An antibody Fv against an ArnR1-like winged helix-turn-helix domain

A tyrosine on a loop of the target, surrounded by side chains from both antibody chains, was the most distinctive residue of this site. The target was an ArnR1-like winged helix-turn-helix domain-containing protein from the TACK group, possibly just one domain of it. All structures and outcomes described here were computed, and none was measured.

Target sequence: MSAVVDETHAVARKILARLSVEPLHVRDVWKLAVQDSCGVRKAVTVFYWLRDQGFIRKTCQDYCAPYELTEKGRHFYIALN

Starting antibody: VH: QVQLQESGPGLVAPSQSLSITCTVSGFKLTSHGINWVRQPPGKGLEWLGMILELGTTYYNSALKSRLSISKDNSKSQVFLKMNSLHTDDTARYYCARNWAEVMDYWGQGTTLTVSS VL: DIVLTQSPASLSASVGETVTITCRASGNIERSIAWYQQKQGKSPQLLVYYAKQLEDGVPSRFSGSGSGTQYSLKINSLQPDDFGSYYCQHGDSSAMTFGGGTKLEIK

Predicted structure:
Amino acid sequence: MSAVVDETHAVARKILARLSVEPLHVRDVWKLAVQDSCGVRKAVTVFYWLRDQGFIRKTCQDYCAPYELTEKGRHFYIALN
Amino acid sequence: QVQLQESGPGLVAPSQSLSITCTVSGFKLTSHGINWVRQPPGKGLEWLGMILELGTTYYNSALKSRLSISKDNSKSQVFLKMNSLHTDDTARYYCARNWAEVMDYWGQGTTLTVSS
Amino acid sequence: DIVLTQSPASLSASVGETVTITCRASGNIERSIAWYQQKQGKSPQLLVYYAKQLEDGVPSRFSGSGSGTQYSLKINSLQPDDFGSYYCQHGDSSAMTFGGGTKLEIK
């Protein structure tokens, strides 16, 4: 239980840290996962989980539009640190 | 378990319209988009279009004038409509879940035959 | 619009051989490419995404490579279960595109 939550939160923290600097495309999450030696499917799964929780949102309706932090997402990121 | 299931009329006359339904389970249509892909007998895969989680649609430009994709999120159903059918539209029709710009789960497909 | 040119269109090989299938994009796709396997009478299945990432459960004898406009799928030590059709696919802001396919047949 806590090990699984810790792992998900660790991946979420890395994604949110990058989103604190600039919006991200799904392709950027692939690059991040490769650079940090974590599973790409897991990283994208956590990315979609963050979206579904309302922590991130697309900047516009385009298929490949980048995602940005929401206010709720900023608070969650602070709580993770 | 993620599952997709296509259902359609099987046989349709030329010039008529086609309606195929993709019913999904194991995920919400508000969380993932759905692609439509067809395959004529003995031929390759042809992307037809997609509907994204918020309802935006995109279509294969060669077929756009004849295609319409819609969905009912509460019923977990996606609909493909194609007008002005030709015998060249004879194919197996698939729906597939959109995941990070790829299609990670596919239905088993349904065959449409357009014949007089 | 990106066009994918897949080659060869068909290929005959024996069990135990190594084969390579190629996919050329009409412009730089930045590794945004996937490979699908379709066995006779079955639906396509995702094998590789982001050029090199194996989908869960795909044997390690499959490997993807490439960058820019040129990409490859390599199958080492072919098994009987590997025969069928292979497709490359790219997605961008408004469209998905498949390569023409490669039919891999037993020699």
């Amino acid at each position: 239980m806590s090990a699984v939550v810790d792992e998900t939160h660790a991946v979420a923290r890395k994604i949110l840290a990058r989103l604190s600097v600039e919006p991200l495309h799904v392709r950027d999450v692939w690059k991040l996962a490769v650079q940090d030696s974590c599973g790409v499917r897991k990283a994208v799964t956590v990315f979609y989980w963050l979206r579904d929780q309302g922590f991130i949102r697309k900047t516009c309706q385009d298929y490949c539009a980048p995602y940005e932090l929401t206010e709720k997402g900023r608070h969650f990121y602070i709580a993770l640190n | 378990q993620v599952q997709l299931q296509e259902s359609g009329p099987g046989l349709v006359a030329p010039s008529q319209s086609l309606s195929i339904t993709c019913t999904v389970s194991g995920f919400k249509l508000t969380s993932h988009g759905i692609n439509w892909v067809r395959q004529p007998p003995g031929k390759g895969l042809e992307w037809l279009g997609m509907i994204l989680e918020l309802g935006t649609t995109y279509y294969n430009s060669a077929l756009k004038s004849r295609l319409s994709i819609s969905k009912d999120n509460s019923k977990s159903q996606v609909f493909l409509k194609m007008n002005s059918l030709h015998t060249d539209d004879t194919a197996r029709y698939y729906c597939a879940r959109n995941w990070a710009e790829v299609m990670d789960y596919w239905g088993q497909g349904t065959t449409l035959t357009v014949s007089s | 619009d990106i066009v994918l040119t897949q080659s060869p269109a068909s290929l005959s090989a024996s069990v135990g051989e190594t084969v390579t299938i190629t996919c050329r994009a009409s412009g730089n796709i930045e590794r945004s490419i996937a490979w699908y396997q379709q066995k006779q009478g079955k639906s396509p299945q995702l094998l590789v995404y982001y050029a090199k990432q194996l989908e869960d459960g795909v044997p390690s004898r499959f490997s993807g490579s490439g960058s820019g406009t040129q990409y490859s799928l390599k199958i080492n030590s072919l098994q009987p279960d590997d025969f069928g059709s292979y497709y490359c696919q790219h997605g961008d802001s408004s469209a998905m595109t498949f390569g023409g396919g490669t039919k891999l047949e037993i020699k």

Antibody residues are marked HC (heavy chain) or LC (light chain) and numbered sequentially along each chain, not by a standard antibody scheme. Residues without a chain label belong to the target.

In the starting model, the loop tyrosine, Tyr63, lay against CDR-H2, CDR-H3 and CDR-L3. The rest of the site was mainly helical. Trp30, Val40, Val44 and Tyr48 offered surfaces for packing, while Arg27, Arg41 and Arg51 formed salt bridges with acidic antibody residues. Each mutant was compared with the parent sequence, meaning the best design up to that point.

(1) HC Ser31Tyr put a large aromatic ring into CDR-H1. The serine had hydrogen-bonded to Asp52 and, through its backbone, to Arg51. The mutant was predicted to bind far more weakly and was set aside. Its complex could not be modelled with confidence, so the tyrosine's contacts were unknown. Although tyrosine also has a hydroxyl, it holds that group much farther from the backbone, and the ring may have been too bulky for so close an approach to the helix.

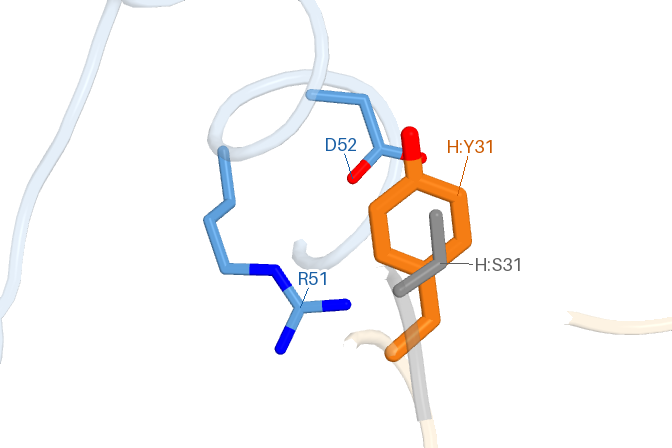
HC Ser31Tyr is shown with target Arg51 and Asp52, the old side chain in gray, the new one in orange and the target residues in blue. In every panel, a dashed line is a polar contact in that particular model; the description keeps to bonds found in a majority of the models.

(2) HC Ser31Phe replaced the same serine, the partner of Arg51 and Asp52, with a ring lacking a hydroxyl. The predicted effect was strongly negative, and the serine stayed. Again no reliable arrangement of the complex emerged. Since both aromatic residues fared badly, the likeliest reading was that this spot suited a small polar side chain, although the cost of bulk could not be separated from that of losing the serine's hydrogen bond.

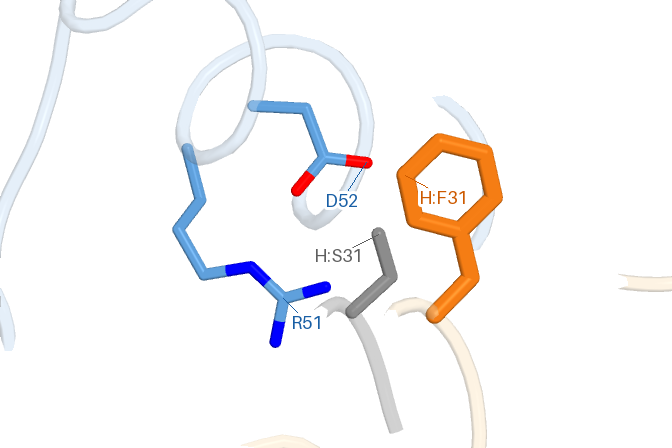
HC Ser31Phe is shown beside target Arg51 and Asp52.

(3) HC His32Asp changed the next residue of CDR-H1, whose imidazole ring had packed against Tyr48. This mutant came out far behind in the prediction and was dropped. It gave no trustworthy model of the interface. Aspartate is short, charged and costly to strip of water, so it was probably a poor replacement for a flat ring lying against an aromatic side chain.

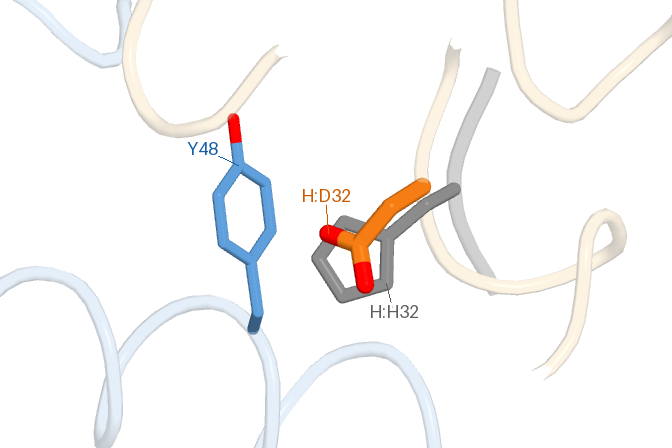
HC His32Asp is shown with target Tyr48.

(4) HC Leu54Val shortened a CDR-H2 side chain that had rested against Gln61. Predicted affinity was essentially unchanged, and the parent sequence was retained. The valine made no consistent contact with the target. Elsewhere, HC Asn98 lost its hydrogen bond to Tyr63 and HC Glu101 no longer packed against that ring. The neutral result suggested that the leucine's contact with Gln61 contributed little.

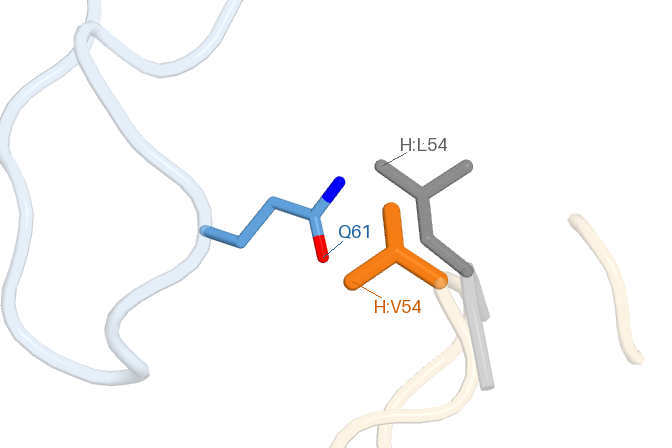
HC Leu54Val is shown next to target Gln61.

(5) LC Tyr49Phe removed the hydroxyl from a framework tyrosine that had packed against Val40 and hydrogen-bonded to the backbone of Arg41. The substitution was expected to reduce affinity and was not kept. The placement of the antibody was too uncertain for new contacts to be assigned. Because phenylalanine preserves the ring, the result pointed to the hydroxyl, presumably through its bond to the target backbone.

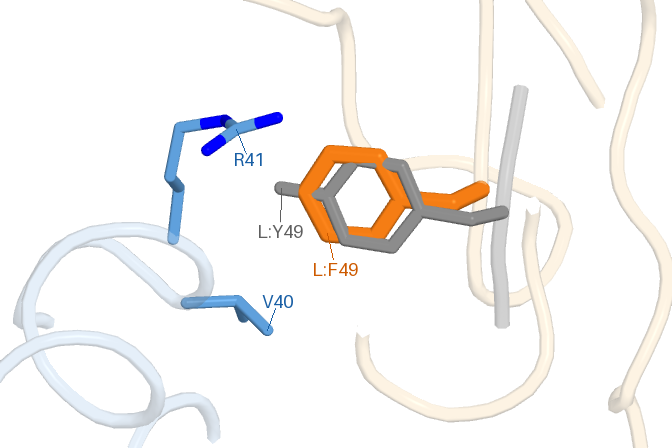
LC Tyr49Phe is shown with target Val40 and Arg41.

(6) LC Ser93Val introduced a branched, nonpolar side chain into CDR-L3, where the serine had lain against Cys64. Predicted affinity decreased, so the parent sequence stood. No dependable model was obtained. Valine might seem a natural neighbour for cysteine, but its extra bulk may have crowded the target loop, or the serine hydroxyl may have helped to shape CDR-L3.

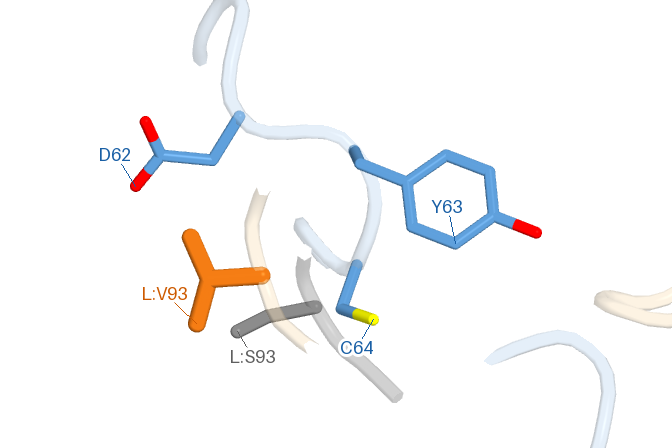
LC Ser93Val is shown near target Asp62, Tyr63 and Cys64.

(7) HC Thr56Arg placed a long, positively charged side chain in CDR-H2, where the threonine had only grazed Gln61. The mutant was predicted to bind more weakly and was discarded. Its binding geometry remained uncertain, leaving no evidence of a salt bridge to nearby Asp62. The threonine's faint contact did not explain the loss, though arginine's size or charge may have been unsuitable beside this loop.

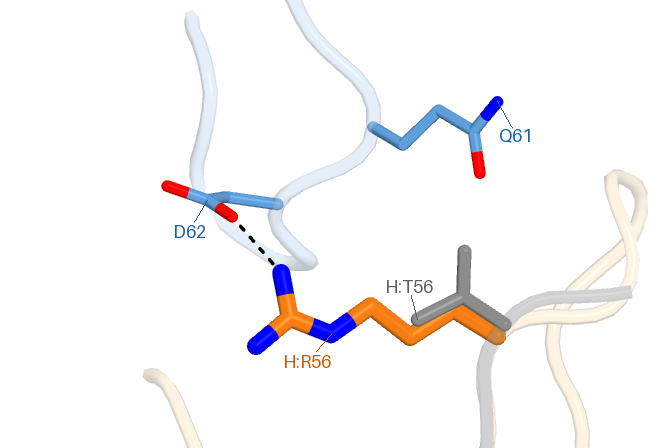
HC Thr56Arg is shown near target Gln61 and Asp62.

(8) HC Leu52Lys exchanged a CDR-H2 leucine that had packed against Tyr63 for a flexible cation. Predicted affinity fell sharply, and the leucine was kept. The complex could not be placed with any assurance. Lysine can interact favorably with an aromatic face, but here it probably removed part of a hydrophobic wall around Tyr63 and brought a charge into a partly buried position.

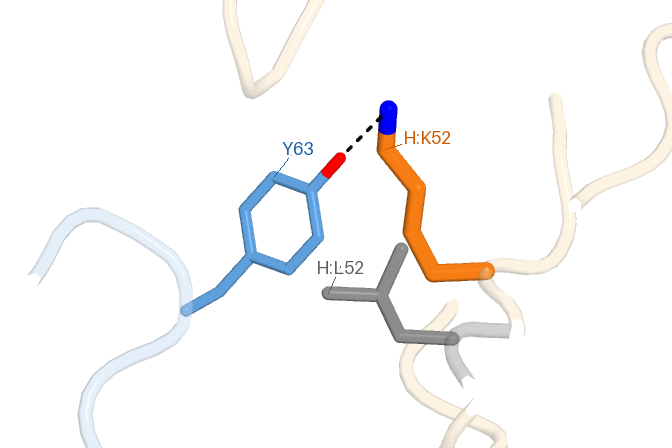
HC Leu52Lys is shown with target Tyr63.

(9) HC Trp99Phe reduced the size of a CDR-H3 ring system that had packed against Arg41, Val44 and Tyr48. The predicted effect was negative, and the substitution was not adopted. There was no reliable structure to inspect. These target residues span about two turns of a helix, and a single phenyl ring was probably too small to cover them as the indole had.

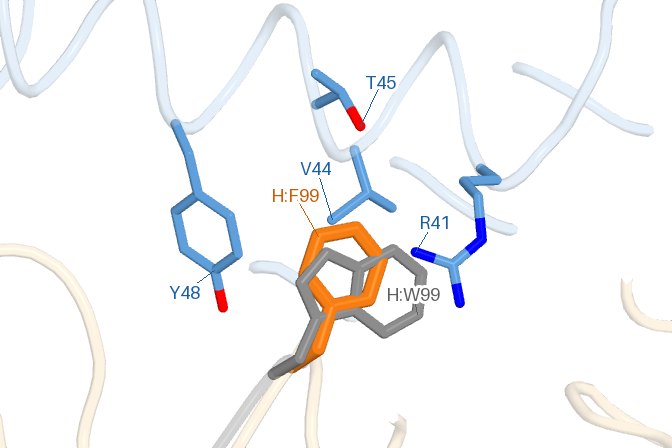
HC Trp99Phe is shown against target Arg41, Val44, Thr45 and Tyr48.

(10) LC Met96Gln replaced a CDR-L3 methionine, which had packed against Tyr63, with a polar residue of similar length. The mutant came out ahead in the prediction and became the parent sequence. The glutamine itself only brushed Tyr63, but HC Glu53 gained a salt bridge to Lys58 and HC Ala100 began to pack against Val44. The benefit therefore seemed indirect. This position lies where the two antibody chains meet, and changing it may have let the heavy-chain loops settle differently on the target.

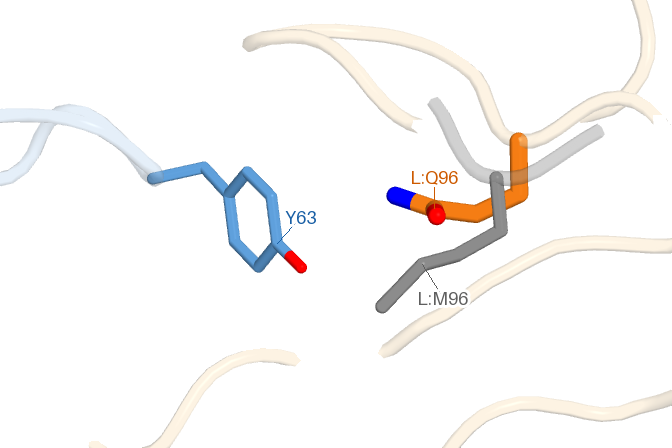
LC Met96Gln is shown with target Tyr63.

(11) LC Asp92His removed a negative charge from CDR-L3, at a residue that had made only glancing contact with Tyr63 and Cys64. Predicted affinity increased, and the substitution was carried forward alongside LC Gln96. The histidine packed against Arg27 and hydrogen-bonded to it through its own backbone. HC Tyr58 gained packing and a hydrogen bond with Tyr63, and HC Thr56 a hydrogen bond with Gln61, both bonds being to the target backbone. Meanwhile, HC Glu53 lost its bridge to Lys58, and HC Asn98 its packing and hydrogen bond with Tyr63. An imidazole can lie against an arginine side chain, which may have helped, but the wider rearrangement could have mattered as much.

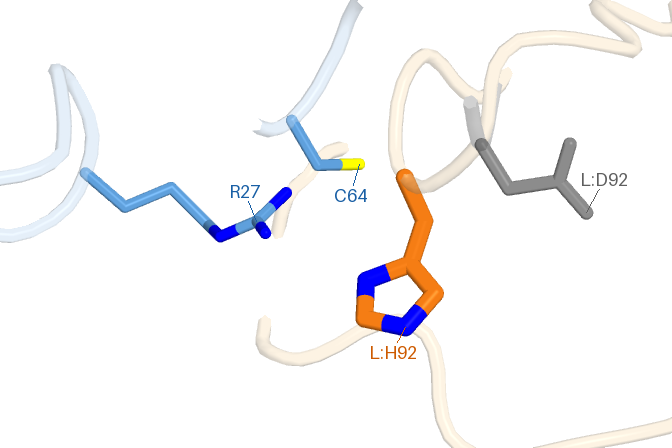
LC Asp92His is shown with target Arg27 and Cys64.

(12) HC Asn98Asp turned an amide into a carboxylate in CDR-H3, where the asparagine by then had only slight contact with Tyr63. This mutant was predicted to bind more tightly and became the parent sequence, keeping both light-chain substitutions. The aspartate hydrogen-bonded to Tyr63 and packed against it. HC Glu101 gained packing with Tyr63 and Cys64, and LC Tyr50 with Arg27, while HC Leu54 and HC Thr56 lost their contacts with Gln61. A carboxylate is a strong acceptor for a tyrosine hydroxyl, so it probably secured the ring better than the amide had, with almost no change in size.

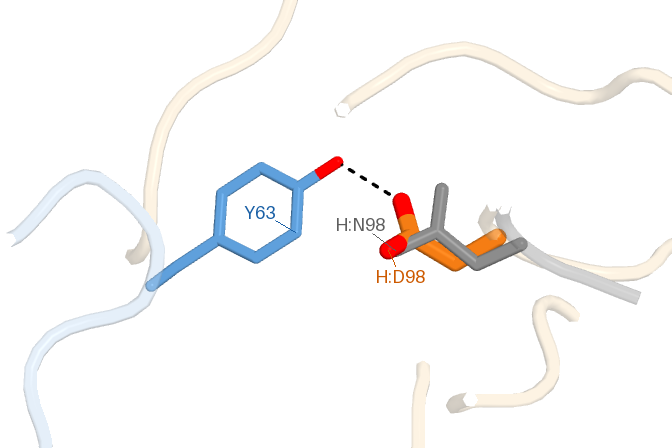
HC Asn98Asp is shown with target Tyr63.

(13) HC Trp99Arg put a positive charge in place of the indole that lay across Arg41, Val44 and Tyr48. The substitution was expected to reduce affinity greatly and was rejected. The arginine still packed against Tyr48 and formed a hydrogen bond to Thr45, but it lost the packing with Val44 and sat close to the like charge of Arg41. That target residue exchanged its salt bridge with HC Asp104 for one with LC Asp56 and was no longer near HC Arg97, and HC Glu101 lost contact with Cys64. As with phenylalanine, incomplete coverage of the helix was a likely cause, here probably compounded by repulsion.

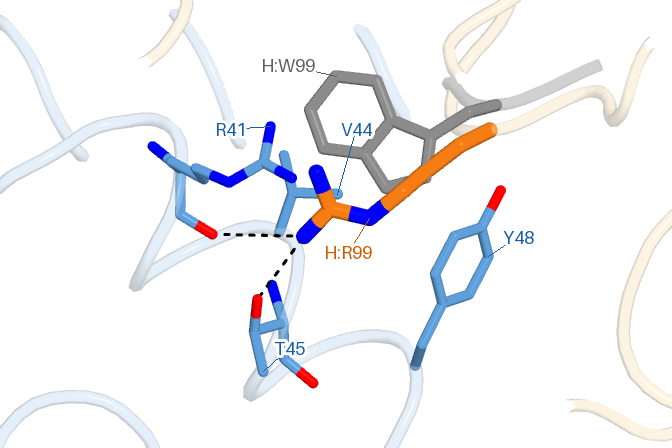
HC Trp99Arg is shown against target Arg41, Val44, Thr45 and Tyr48.

(14) LC Tyr50Arg replaced a CDR-L2 ring that had packed against Arg27 and Trp30. The mutant came out about level in the prediction, so the tyrosine remained. The arginine preserved both packing contacts and added a salt bridge to Asp28, but brought its charge close to Arg27. HC Glu101 gained packing with Arg27 and HC Asp104 with Arg41, while LC Ser93 lost a contact with Tyr63. Attraction and repulsion may have roughly cancelled, with the flat guanidinium group standing in for the ring.

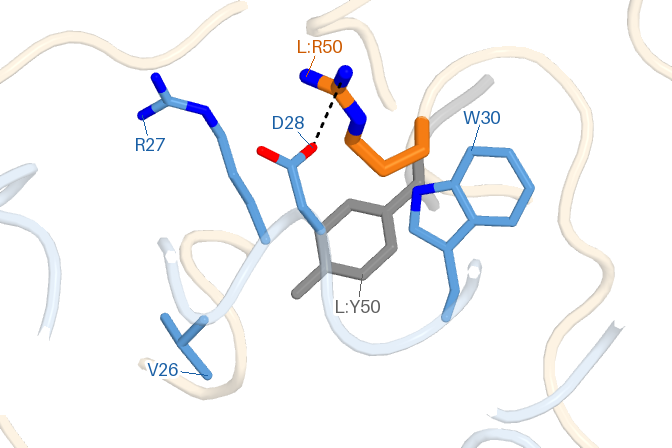
LC Tyr50Arg is shown with target Val26, Arg27, Asp28 and Trp30.

(15) HC Asp104Asn neutralized a CDR-H3 residue that had formed a salt bridge with Arg41. Predicted affinity decreased, and the aspartate was retained. The asparagine had no lasting contact with the target. HC Arg97 was no longer near Arg41, and HC Asp98 lost its hydrogen bond and packing with Tyr63, although HC Leu54 and HC Thr56 regained contact with Gln61. The charge probably served both to hold Arg41 and to offset nearby HC Arg97, helping to keep CDR-H3 in position.

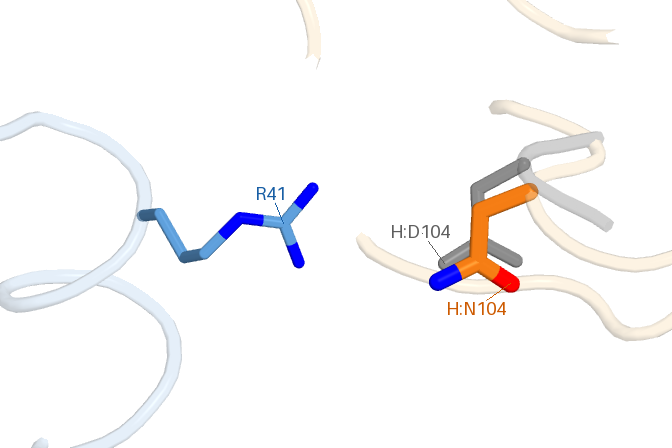
HC Asp104Asn is shown with target Arg41.

The best design overall was mutant 12, which combined LC Met96Gln, LC Asp92His and HC Asn98Asp. It was predicted to bind far more tightly than the starting antibody, although its modelled interface was only moderately certain. Neither substituted light-chain residue was among its main contacts, so their contributions may have been largely indirect.

Final antibody: VH: QVQLQESGPGLVAPSQSLSITCTVSGFKLTSHGINWVRQPPGKGLEWLGMILELGTTYYNSALKSRLSISKDNSKSQVFLKMNSLHTDDTARYYCARDWAEVMDYWGQGTTLTVSS VL: DIVLTQSPASLSASVGETVTITCRASGNIERSIAWYQQKQGKSPQLLVYYAKQLEDGVPSRFSGSGSGTQYSLKINSLQPDDFGSYYCQHGHSSAQTFGGGTKLEIK

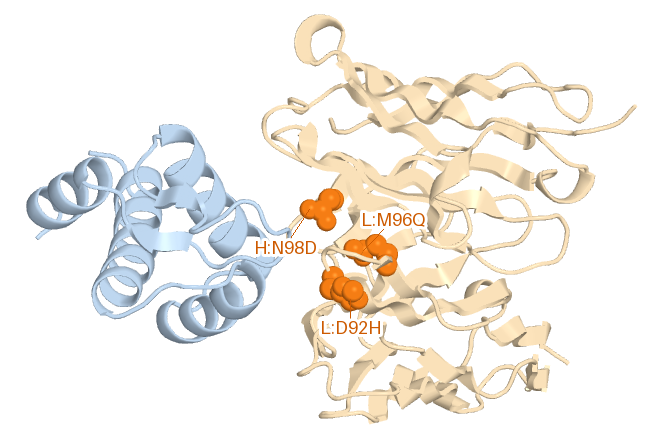
The whole final complex is shown with the target in pale blue, the antibody in pale orange and the side chains that differ from the start as orange spheres.

The predictions favored a binder that enclosed Tyr63, with nonpolar walls at HC Met50 and HC Leu52 and a carboxylate at HC 98 to accept a hydrogen bond. Along the helix bearing Arg41, Val44 and Tyr48, they favored the broad indole of HC Trp99, with the ring of HC His32 beside Tyr48 and a small polar residue at HC 31 near Arg51. Acidic residues met the target's arginines: HC Glu101 at Arg27, HC Glu53 at Arg51, and HC Asp104 and LC Glu55 at Arg41, though of these only HC Asp104 was tested. On the light chain, the preferred residues were tyrosine at LC 49 beside Val40, histidine at LC 92, serine at LC 93 and glutamine at LC 96. HC 54 tolerated valine and LC 50 tolerated arginine, with no predicted gain.

The predictions argued against aromatic bulk at HC 31, aspartate at HC 32, positive charge at HC 52, HC 56 or HC 99, a smaller ring at HC 99, and valine at LC 93. They also disfavored removing the hydroxyl of LC Tyr49 or the charge of HC Asp104, both modest changes to the antibody surface facing Arg41.